# Reading an Antibody Interface, Mutation by Mutation

## The starting design and how it sits

The target is a DUF1579 domain-containing protein from Rhodobacterales; DUF marks a domain of unknown function. The binder is an antibody Fv, one heavy-chain and one light-chain variable domain.

Target: MHRPLLTLLACLATGAALAQTPERPLPRDIFAHLAANTWAFPDVTGMHCDENPHSITFDTARKTSWFDWRGPMTNYLGEIDQQGVYDVLESDDGSITMFLHGEQRTTDAGEPVVWILRLIDGGEAYCWDRTDWSPPRCTHLHIRCHGPAPMS

Starting design: VH: QVQLVESGGGVVQPGRSLRLSCAASGFTFSKHADHWVRQAPGKGLEWVALINYKGNKKYYADSVKGRFTISRDNSKNTVYLQVNTLRAEDTALYYCARANHMIIMPDAIIEDYWGQGTLVTVSS VL: QSVLTQPPSVSAAPGQMVTISCSGSSSIIRFSQVSWYQHLPGTAPKLLIYDSYLRASGIPDRFSGSKSGTSVTLGITGLQTGDEADYYCGTWDFSQRKYVFGGGTKLTVL

Here is the predicted structure of the unmutated complex.
Amino acid sequence: MHRPLLTLLACLATGAALAQTPERPLPRDIFAHLAANTWAFPDVTGMHCDENPHSITFDTARKTSWFDWRGPMTNYLGEIDQQGVYDVLESDDGSITMFLHGEQRTTDAGEPVVWILRLIDGGEAYCWDRTDWSPPRCTHLHIRCHGPAPMS
Amino acid sequence: QVQLVESGGGVVQPGRSLRLSCAASGFTFSKHADHWVRQAPGKGLEWVALINYKGNKKYYADSVKGRFTISRDNSKNTVYLQVNTLRAEDTALYYCARANHMIIMPDAIIEDYWGQGTLVTVSS
Amino acid sequence: QSVLTQPPSVSAAPGQMVTISCSGSSSIIRFSQVSWYQHLPGTAPKLLIYDSYLRASGIPDRFSGSKSGTSVTLGITGLQTGDEADYYCGTWDFSQRKYVFGGGTKLTVL
């Protein structure tokens, strides 16, 4: 049985168990919510909202996603890039299962790595989980940026 | 191979100044942020300052704010820490450390590199 | 005094396991980007774990990170005498715009 990311978020987002606020409801359409906003790491080293926000877009069929950063980024191969491209494999109200184009990493079982984008904190943030992780994890936290999209 | 080499430490009197340098090689320096971290004798690690990859964002620990200035010269692959108005409590081994910057993918493999440190002793 | 709290020391025999906790307020831990560092005497510190869970390059899988509530934990299995070191957690405090280390934990392998 997978423990949902929600359990981790309730511990992180709400503080003490007896004093916590109710978890905020997620937006009805995760695709539209992601596309309507820009996102960044909360870390100030180069990915926060003031320096390098990113946009997330989808094709009409919602089968492909593009992540576009304002400025250059270092990918997991150590290469400089400004875009990530994913196949959208499945989704539910709070998550999208995604496969990165050009993914070279494999799980301990030898299967290709498959990512899960999870909305958290009522849509104010998202993080990454993987289909092979048990229990679920929330890594690479990104926050919703408050303001207009970056200038082109 | 990635290297960070600190220099510029020494023995100085209180109230004096030093300029610490961190020379970087073996990676694209201009794409990375940098930290200064220190360890006083018998104490743990204490973060001192951070500078982003462009050099236009700088952050300081409260204990050094107003006295220390971090800077970088990307054409020379070097980060500097100007340490002014030194106090006895600034006595420490000062490390330069590369910060992860510009990671765009989940589960990125991160290598973290630190120099061997440069010793600053503030003594009358 | 550190806003991230670690036990000052832990010990165990070779081949055993230990855990080292790092706890702080929800405002510091909320974004869950905790790193773990190993500091062997006379050497530079070394990154073990980043983003609370993920091993840095070249770190064996007997080192692990986990998170529960306002606490993050470093786990070390199959202890070796070479693991005897100081261990620090660290995180960026986004509300204060400062990096913070825990007070450190000395691991003794008996």
């Amino acid at each position: 049985m997978h423990r949902p990311l929600l359990t981790l978020l309730a511990c992180l987002a709400t503080g003490a168990a007896l004093a916590q606020t109710p978890e905020r409801p997620l937006p009805r359409d995760i695709f539209a919510h992601l596309a309507a906003n820009t996102w960044a790491f909360p870390d100030v080293t180069g990915m926060h909202c003031d320096e390098n926000p990113h946009s997330i877009t989808f094709d009409t069929a919602r089968k492909t996603s593009w992540f576009d950063w304002r400025g250059p980024m270092t990918n997991y191969l150590g290469e400089i890039d400004q875009q990530g491209v994913y196949d959208v494999l499945e989704s539910d109200d709070g998550s999208i299962t995604m496969f990165l184009h050009g993914e070279q990493r494999t799980t301990d079982a030898g299967e290709p790595v498959v990512w899960i984008l999870r909305l958290i904190d009522g849509g104010e943030a998202y993080c990454w989980d993987r289909t092979d992780w048990s229990p679920p994890r929330c890594t690479h936290l990104h926050i919703r940026c408050h303001g207009p999209a970056p200038m082109s | 191979q990635v290297q960070l080499v600190e220099s510029g430490g020494g023995v100085v009197q209180p109230g004096r100044s030093l300029r610490l340098s961190c020379a970087a090689s073996g990676f694209t320096f201009s794409k990375h942020a940098d930290h200064w971290v220190r360890q006083a004798p018998g104490k743990g690690l204490e973060w001192v300052a951070l500078i982003n990859y462009k050099g236009n964002k700088k952050y300081y620990a409260d204990s050094v704010k107003g006295r220390f200035t971090i800077s970088r010269d990307n054409s020379k692959n070097t980060v500097y820490l100007q340490v002014n108005t030194l106090r006895a409590e600034d006595t420490a081994l000062y490390y330069c450390a590369r910060a992860n910057h510009m990671i765009i993918m989940p589960d990125a493999i991160i290598e973290d590199y630190w120099g061997q440190g440069t010793l600053v002793t503030v003594s009358s | 005094q550190s806003v991230l709290t670690q036990p000052p020391s832990v010990s165990a025999a070779p081949g055993q396991m230990v855990t080292i906790s790092c706890s702080g307020s929800s405002s510091i831990i909320r974004f869950s980007q905790v790193s773990w560092y190993q500091h062997l005497p006379g050497t530079a510190p070394k990154l073990l774990i980043y983003d609370s869970y993920l091993r840095a390059s070249g770190i064996p899988d007997r080192f692990s990170g986990s998170k529960s509530g306002t606490s993050v934990t470093l786990g070390i299995t199959g202890l070796q005498t070479g693991d005897e070191a100081d261990y620090y957690c660290g995180t960026w405090d986004f509300s204060q715009r400062k990096y913070v280390f825990g007070g450190g934990t000395k691991l003794t392998v008996l």

Every structure here is computed, and every effect on binding comes from a structure prediction model's scoring of the interface; nothing is measured. Residues are numbered straight through each chain, not by an antibody scheme.

In the starting model, the heavy-chain CDR-H3 does much of the work. I104 lies against target W69, M73, N75 and D81, P106 sits among W115, W128 and H140, and D107 forms a salt bridge with R130. CDR-H1 and CDR-H2 reach I80, V44, T45 and E51. The light chain covers another edge, where F31 meets P42, L141 and I143, Y53 meets R137 and T139, and L54 meets W133.

Each mutant below is built on the best design so far, which at first is the starting design.

## CDR-H3 and its neighbours

If heavy-chain Y59→L (CDR-H2) and D107→S (CDR-H3), with light-chain L54→G (CDR-L2), were the only differences from the best design so far, would binding remain the same? No, it is predicted to decrease by a large margin, so the best design stays. Before the change, Y59 packs against target V44, L54 against W133, and D107 against W115. D107 also pairs with R130, while its backbone hydrogen-bonds to R105 and H140. The mutant's pose is too uncertain for its contacts to be read. Uncharged serine cannot keep the salt bridge, which may contribute, but the three mutations are not separated.

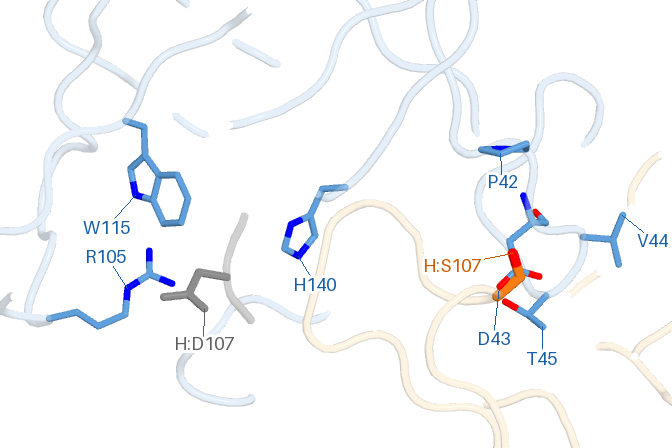
Heavy-chain D107→S laid onto the earlier design's pose, with the old side chain gray, the new one orange, and target residues P42, D43, V44, T45, R105, W115 and H140 blue. Throughout, dashed lines are the polar contacts of just the one model drawn; some don't hold up in repeat predictions, and the text doesn't count them.

Does the mutant with heavy-chain P106→G and I109→V (both CDR-H3) and light-chain S32→R (CDR-L1) outperform the best design so far at binding? No, it is predicted to underperform badly, and it is set aside. P106 starts out packed against target W115, W128 and H140, with its backbone hydrogen-bonded to R105. I109 only grazes Y76, and S32 has no lasting contact. Again the mutant's pose cannot be trusted. Glycine has no side chain to fill the space beside the two tryptophans, a likely but unproven part of the loss.

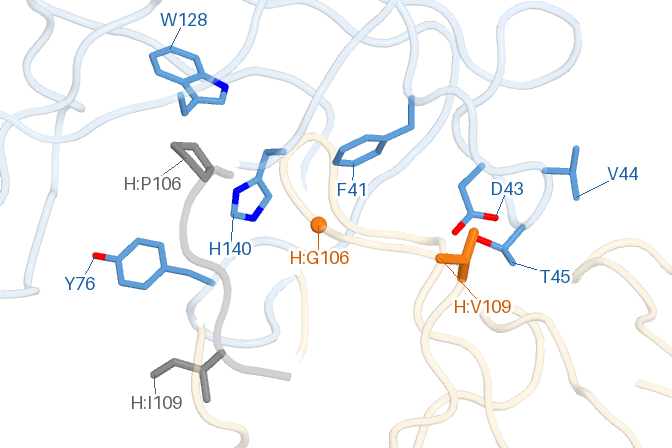
Heavy-chain P106→G and I109→V laid onto the earlier design's pose, near target F41, D43, V44, T45, Y76, W128 and H140.

I'm curious, and would appreciate your insight, about whether heavy-chain A99→M, I103→V and I104→P (all CDR-H3), with light-chain F31→Y (CDR-L1), leave the target bound more firmly than the best design so far does. Yes, more firmly, the model predicts, and all four are carried forward. The pose shifts. P104 keeps W69 and M73, adds M47 and H142, and its backbone hydrogen-bonds to H142. I104's backbone bond to T74 is lost, but I109 now makes one. M99 and V103 gain little directly. Light-chain Y31 gives up P42 and I143, keeps L141 and hydrogen-bonds to D121. Tyrosine's hydroxyl probably makes that last bond possible, though the gain belongs to the group.

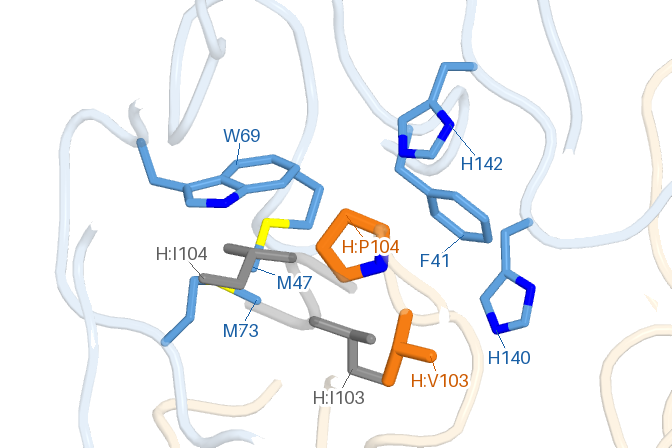
Heavy-chain I104→P and I103→V, with the old binder laid onto the new pose, near target F41, M47, W69, M73, H140 and H142.

## Around D107 and the CDR-H3 tip

If heavy-chain D107→N (CDR-H3), light-chain Y53→D (CDR-L2) and light-chain F94→L (CDR-L3) were the only differences from the best design so far, would binding remain the same? No, it is predicted to decrease, and the best design stays. N107 keeps both of D107's contacts, the backbone bond with target Y76 and the packing on L100. D53 trades packing on R137 for a salt bridge with it, while L94 loses P42. Elsewhere the pose shifts, and P104 loses M73 and its backbone bond to H142. The new charge pair evidently does not make up the difference, and the contacts do not single out a cause.

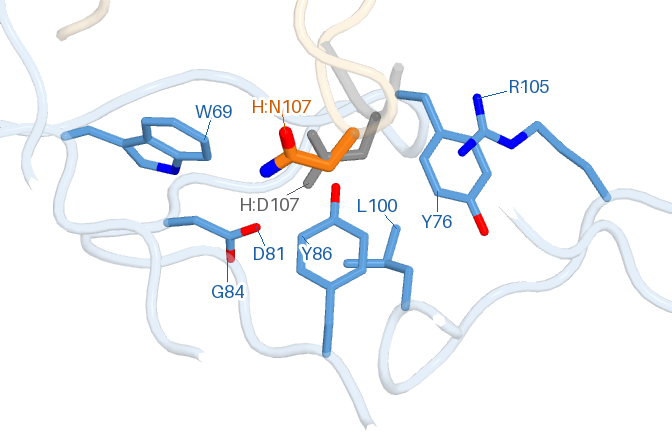
Heavy-chain D107→N near target W69, Y76, D81, G84, Y86, L100 and R105.

Does the mutant with heavy-chain M102→F, M105→G and A108→Y, all in CDR-H3, outperform the best design so far at binding? Yes, it is predicted to outperform, and all three mutations are kept. F102 leaves target F41 and D43 for H48, N52 and M73. G105 gives up M105's packing on F67, W69 and Y86. Y108 goes from grazing contact to packing on W69, M73, T74 and N75, with hydrogen bonds to W69 and D81. I109 loses its bond and packing at T74, so not every change is a gain. Alanine is probably too small to fill the space at 108, though the three mutations act together.

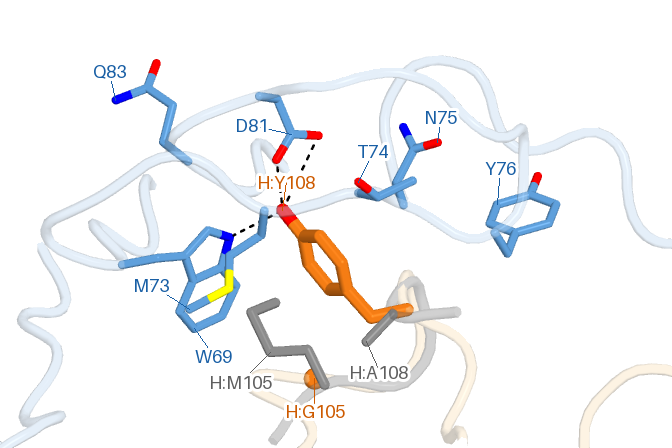
Heavy-chain A108→Y and M105→G near target W69, M73, T74, N75, Y76, D81 and Q83.

I'm curious, and would appreciate your insight, about whether heavy-chain G105→S and D107→I (CDR-H3), with light-chain S32→T (CDR-L1) and Y50→N (framework), leave the target bound more firmly than the best design so far does. No, less firmly by prediction, so none is kept. S105 gains packing on target W69, and T32 keeps S32's hydrogen bond to the backbone of C138. N50 loses a faint touch on H140. I107 keeps L100 and the backbone bond with Y76, but not D107's hydrogen bond to Y86. A nonpolar isoleucine side chain cannot replace that bond, a plausible share of the loss. Backbone bonds from heavy-chain Y53 and K54 to E51 also disappear.

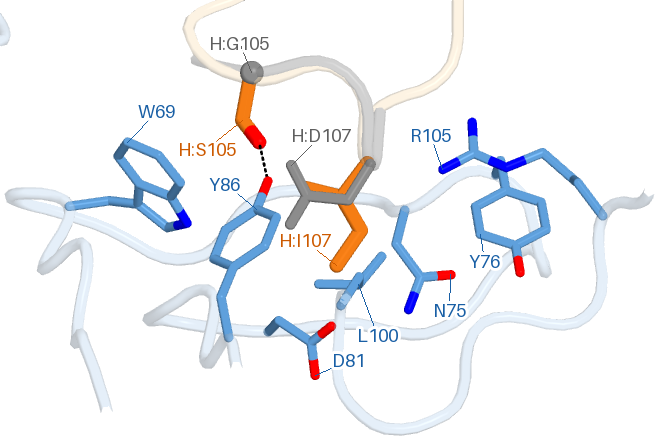
Heavy-chain D107→I and G105→S near target W69, N75, Y76, D81, Y86, L100 and R105.

## From CDR-H1 to the CDR-H3 core

If heavy-chain F29→V (CDR-H1) and P106→E (CDR-H3), with light-chain Y50→N (framework), were the only differences from the best design so far, would binding remain the same? No, it is predicted to decrease by a large margin, and the best design stays. V29 merely brushes target P72, where F29 packed. E106 loses P106's backbone bond to R105 and its firm packing on W115 and W128. N50 swaps one faint contact for another. A charged glutamate likely suits the two tryptophans poorly, though F29→V may share the blame.

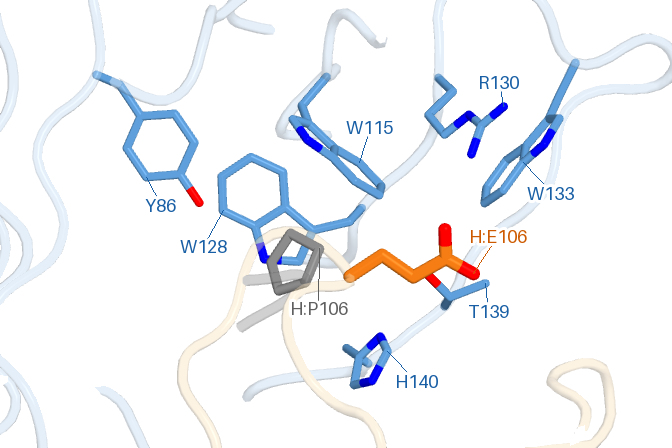
Heavy-chain P106→E near target Y86, W115, W128, R130, W133, T139 and H140.

Does the mutant with heavy-chain G105→L and I109→V (CDR-H3) and light-chain L54→I (CDR-L2) and R97→V (CDR-L3) outperform the best design so far at binding? No, it is predicted to underperform, and it is dropped. L105 gains packing on target F67, W69 and W128. V109 keeps Y76, and V97 keeps V44. I54, however, loses W133 and only grazes T139, and Y108 loses its hydrogen bond to W69. The weakened light-chain contact may matter, but four mutations share the result. Extra packing at 105 does not rescue it.

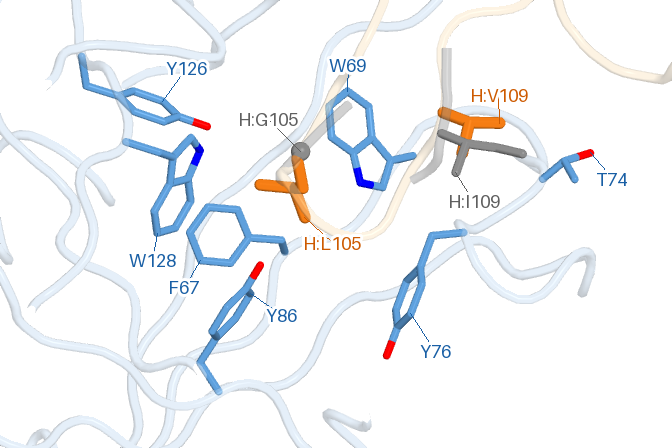
Heavy-chain G105→L and I109→V near target F67, W69, T74, Y76, Y86, Y126 and W128.

I'm curious, and would appreciate your insight, about whether heavy-chain V103→I, P104→I and Y108→A (all CDR-H3), with light-chain Y31→F (CDR-L1), leave the target bound more firmly than the best design so far does. No, less firmly, the model expects, and the best design stays. I103 trades target H140 and a backbone bond to H142 for packing on F41. I104 keeps M73 but loses W69 and its own backbone bond to H142. A108 only grazes where Y108 packed and hydrogen-bonded, and F31 loses L141. Alanine's small size probably leaves 108 underfilled, but the effects are not separated.

## CDR-H2 and the light-chain side

If heavy-chain N52→L and K54→H (CDR-H2) and Y108→V (CDR-H3) were the only differences from the best design so far, would binding remain the same? No, it is predicted to increase, and all three are carried forward. L52 keeps packing on target M47 and E51 without N52's hydrogen bond to E51. H54 only grazes E51, losing K54's bonds to D50 and E51. V108 gives up Y108's hydrogen bonds to W69 and D81 but still packs on W69 and M73. Nearby, D107 gains W69, G84 and a backbone bond to Y86. Nonpolar valine plausibly suits W69 and M73, though the gain is shared.

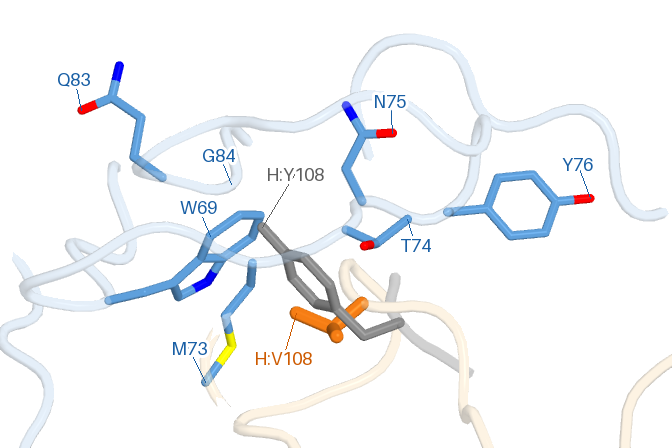
Heavy-chain Y108→V near target W69, M73, T74, N75, Y76, Q83 and G84.

Does the mutant with heavy-chain F29→Y (CDR-H1) and E111→R (CDR-H3) and light-chain F94→E (CDR-L3) outperform the best design so far at binding? No, it is predicted to underperform, and nothing is kept. Y29 still packs on target P72, and R111 loses only a faint touch on T74. E94 loses all of F94's packing on L9, D43 and V44. Glutamate carries the same negative charge as D43, so repulsion there is a reasonable suspicion.

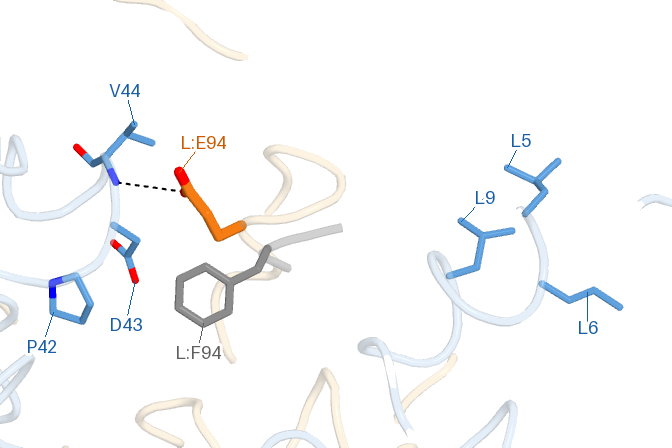
Light-chain F94→E near target L5, L6, L9, P42, D43 and V44.

I'm curious, and would appreciate your insight, about whether light-chain Q33→H (CDR-L1), L54→Q (CDR-L2) and S95→M (CDR-L3) leave the target bound more firmly than the best design so far does. No, far less firmly by prediction, so the best design stays. H33 actually gains packing on target F41, P42, H140 and L141, plus a hydrogen bond to L141's backbone. M95 touches nothing steadily. Q54 only grazes W133 and T139, where L54 packed. Polar glutamine may suit W133 less well than leucine. In the heavy chain, P106 loses H140 and D107 loses G84 and its backbone bond to Y86.

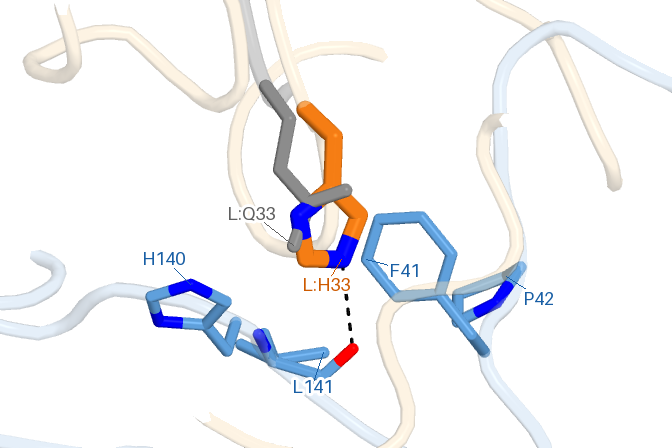
Light-chain Q33→H near target F41, P42, H140 and L141.

## Across both edges

If heavy-chain Y59→N (CDR-H2) and G105→S (CDR-H3), with light-chain Y53→W (CDR-L2), were the only differences from the best design so far, would binding remain the same? No, it is predicted to decrease by a large margin, and the mutant is set aside. N59 only grazes target T45 and loses M47, both packed by Y59. S105 gains W69, and W53 keeps R137 and T139. Asparagine is smaller than tyrosine and has no ring, which probably explains the thinner contact at 59, if not the whole loss.

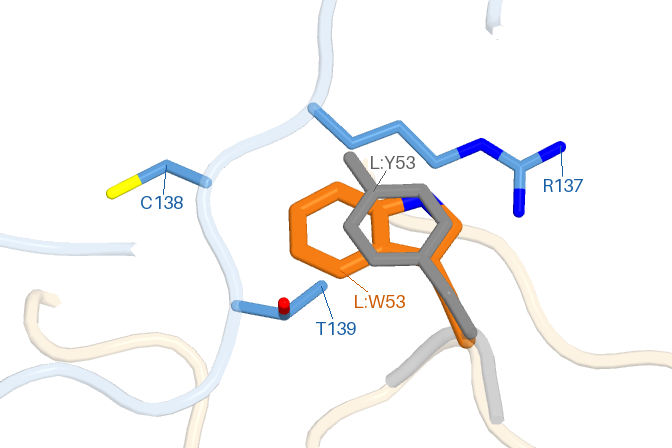
Light-chain Y53→W near target R137, C138 and T139.

Does the mutant with heavy-chain F102→W and P104→K (CDR-H3) and light-chain Y53→F (CDR-L2) outperform the best design so far at binding? No, it is predicted to underperform badly, and the best design stays. W102 keeps target F41, H48 and N52 but loses M73. K104 leaves H54, W69 and M73 for F41 and H140, with a backbone bond to H142. F53 keeps both of Y53's contacts. A charged lysine is probably a poor match for the W69 and M73 surface, though F102→W could also contribute.

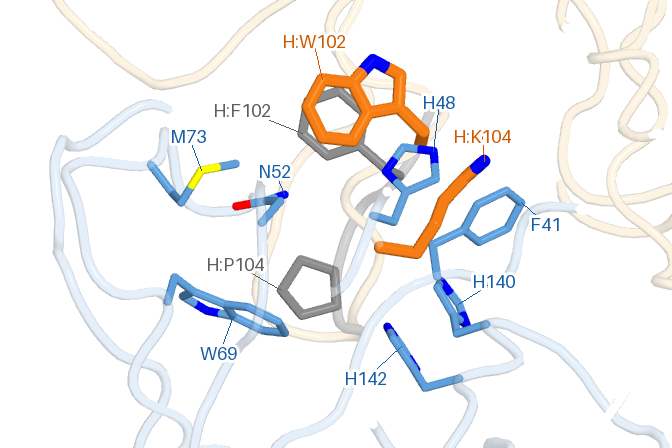
Heavy-chain P104→K and F102→W near target F41, H48, N52, W69, M73, H140 and H142.

I'm curious, and would appreciate your insight, about whether heavy-chain P104→E (CDR-H3), with light-chain R30→N (CDR-L1) and F94→I (CDR-L3), leaves the target bound more firmly than the best design so far does. No, far less firmly, the model predicts, and none is kept. E104 still packs on target W69 and M73 and adds hydrogen bonds to N52 and H54. N30 loses a faint touch on Q20. I94 exchanges L9, D43 and V44 for P42, and D107 loses its hydrogen bond to W69 and its backbone bond to Y86. Glutamate's charge may be costly beside W69 and M73 despite the new bonds.

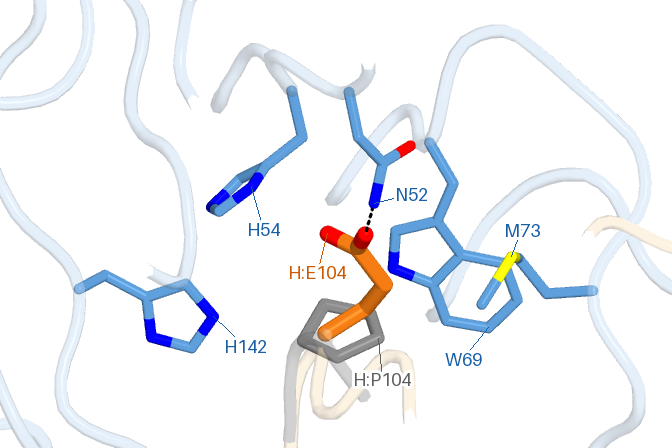
Heavy-chain P104→E near target N52, H54, W69, M73 and H142.

If heavy-chain Y53→N and K57→S (CDR-H2) and I109→Y (CDR-H3) were the only differences from the best design so far, would binding remain the same? No, it is predicted to decrease by a large margin, and the best design stays. Y109 keeps target T74 and N75 and adds Y76, while N53 swaps a light touch on N52 for one on E51. S57 loses everything K57 had: packing on M47 and E51, and a salt bridge with D50. Short, uncharged serine cannot pair with D50, a likely contributor.

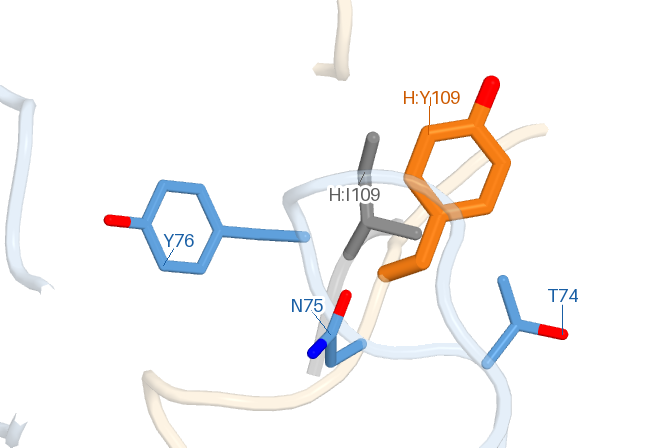
Heavy-chain I109→Y near target T74, N75 and Y76.

Does the mutant with heavy-chain Y59→D (CDR-H2) and light-chain R30→Q (CDR-L1) and Y53→N (CDR-L2) outperform the best design so far at binding? No, it is predicted to underperform badly, and nothing is carried forward. D59 loses target T45 and M47, N53 loses R137 and T139, and Q30 loses its faint touch on Q20. Heavy-chain A33 and H101 pick up T45, D43 and V44 without rescuing the design. Both tyrosines give way to smaller side chains without a ring, which probably empties both spots; their shares are not separated.

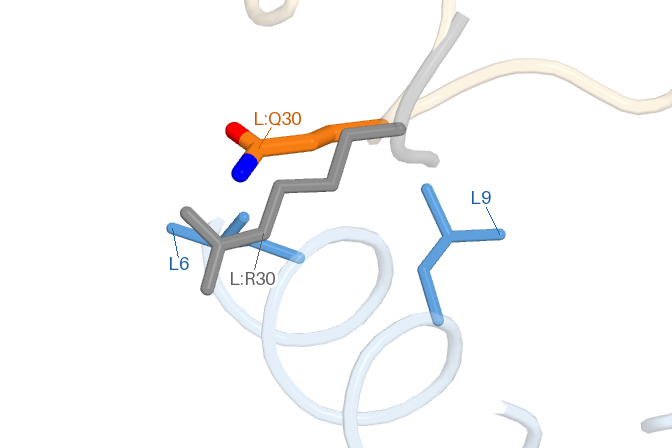
Light-chain R30→Q, with the old binder laid onto the new pose, near target L6 and L9.

## The best design overall

The best design overall is the one that takes in heavy-chain N52→L, K54→H and Y108→V on top of the two earlier sets of improvements. It is predicted to bind far better than the starting design, with a confident modelled interface.

Final design: VH: QVQLVESGGGVVQPGRSLRLSCAASGFTFSKHADHWVRQAPGKGLEWVALILYHGNKKYYADSVKGRFTISRDNSKNTVYLQVNTLRAEDTALYYCARMNHFVPGPDVIIEDYWGQGTLVTVSS VL: QSVLTQPPSVSAAPGQMVTISCSGSSSIIRYSQVSWYQHLPGTAPKLLIYDSYLRASGIPDRFSGSKSGTSVTLGITGLQTGDEADYYCGTWDFSQRKYVFGGGTKLTVL

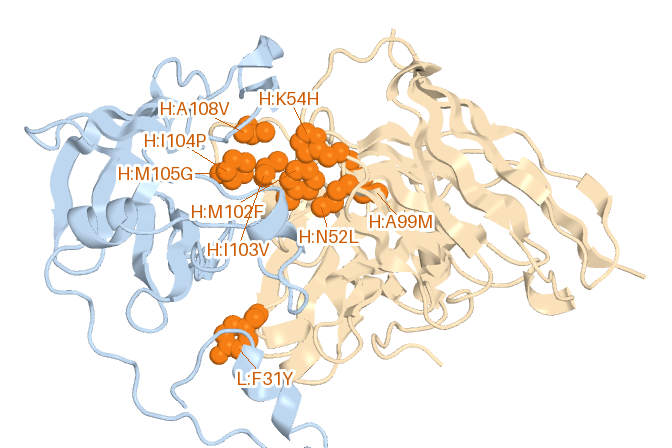
The whole final complex, with the target pale blue, the binder pale orange, and the side chains that differ from the start shown as orange spheres.

## What this target wants from a binder

The predictions favor a heavy-chain CDR-H3 that is mostly nonpolar where it meets target W69, M73, W115 and W128. Proline serves best at 104 and 106: isoleucine, lysine and glutamate at 104, and glycine and glutamate at 106, all appear in weaker mutants. At 102, phenylalanine is favored over the methionine before it and the tryptophan after it. At 108, valine and tyrosine both appear in improved designs and alanine does not, so some bulk seems useful. Aspartate is worth keeping at 107, and glycine at 105, where serine and leucine add contact without a predicted benefit.

In CDR-H2, tyrosine at 59 covers T45 and M47, lysine at 57 answers the acidic D50, and leucine at 52 lies on M47 and E51. On the light chain, the predictions favor tyrosine at 31 and 53, leucine at 54 against W133, and phenylalanine at 94 near L9, D43 and V44.

What to avoid is charge against the W69 and M73 surface or the tryptophan pair, a negative side chain beside D43, and small replacements for the anchoring tyrosines. New contacts alone are a poor guide, since several weaker mutants gain them. Every mutation was tested in company, so these preferences are leads for single-mutation tests rather than settled rules.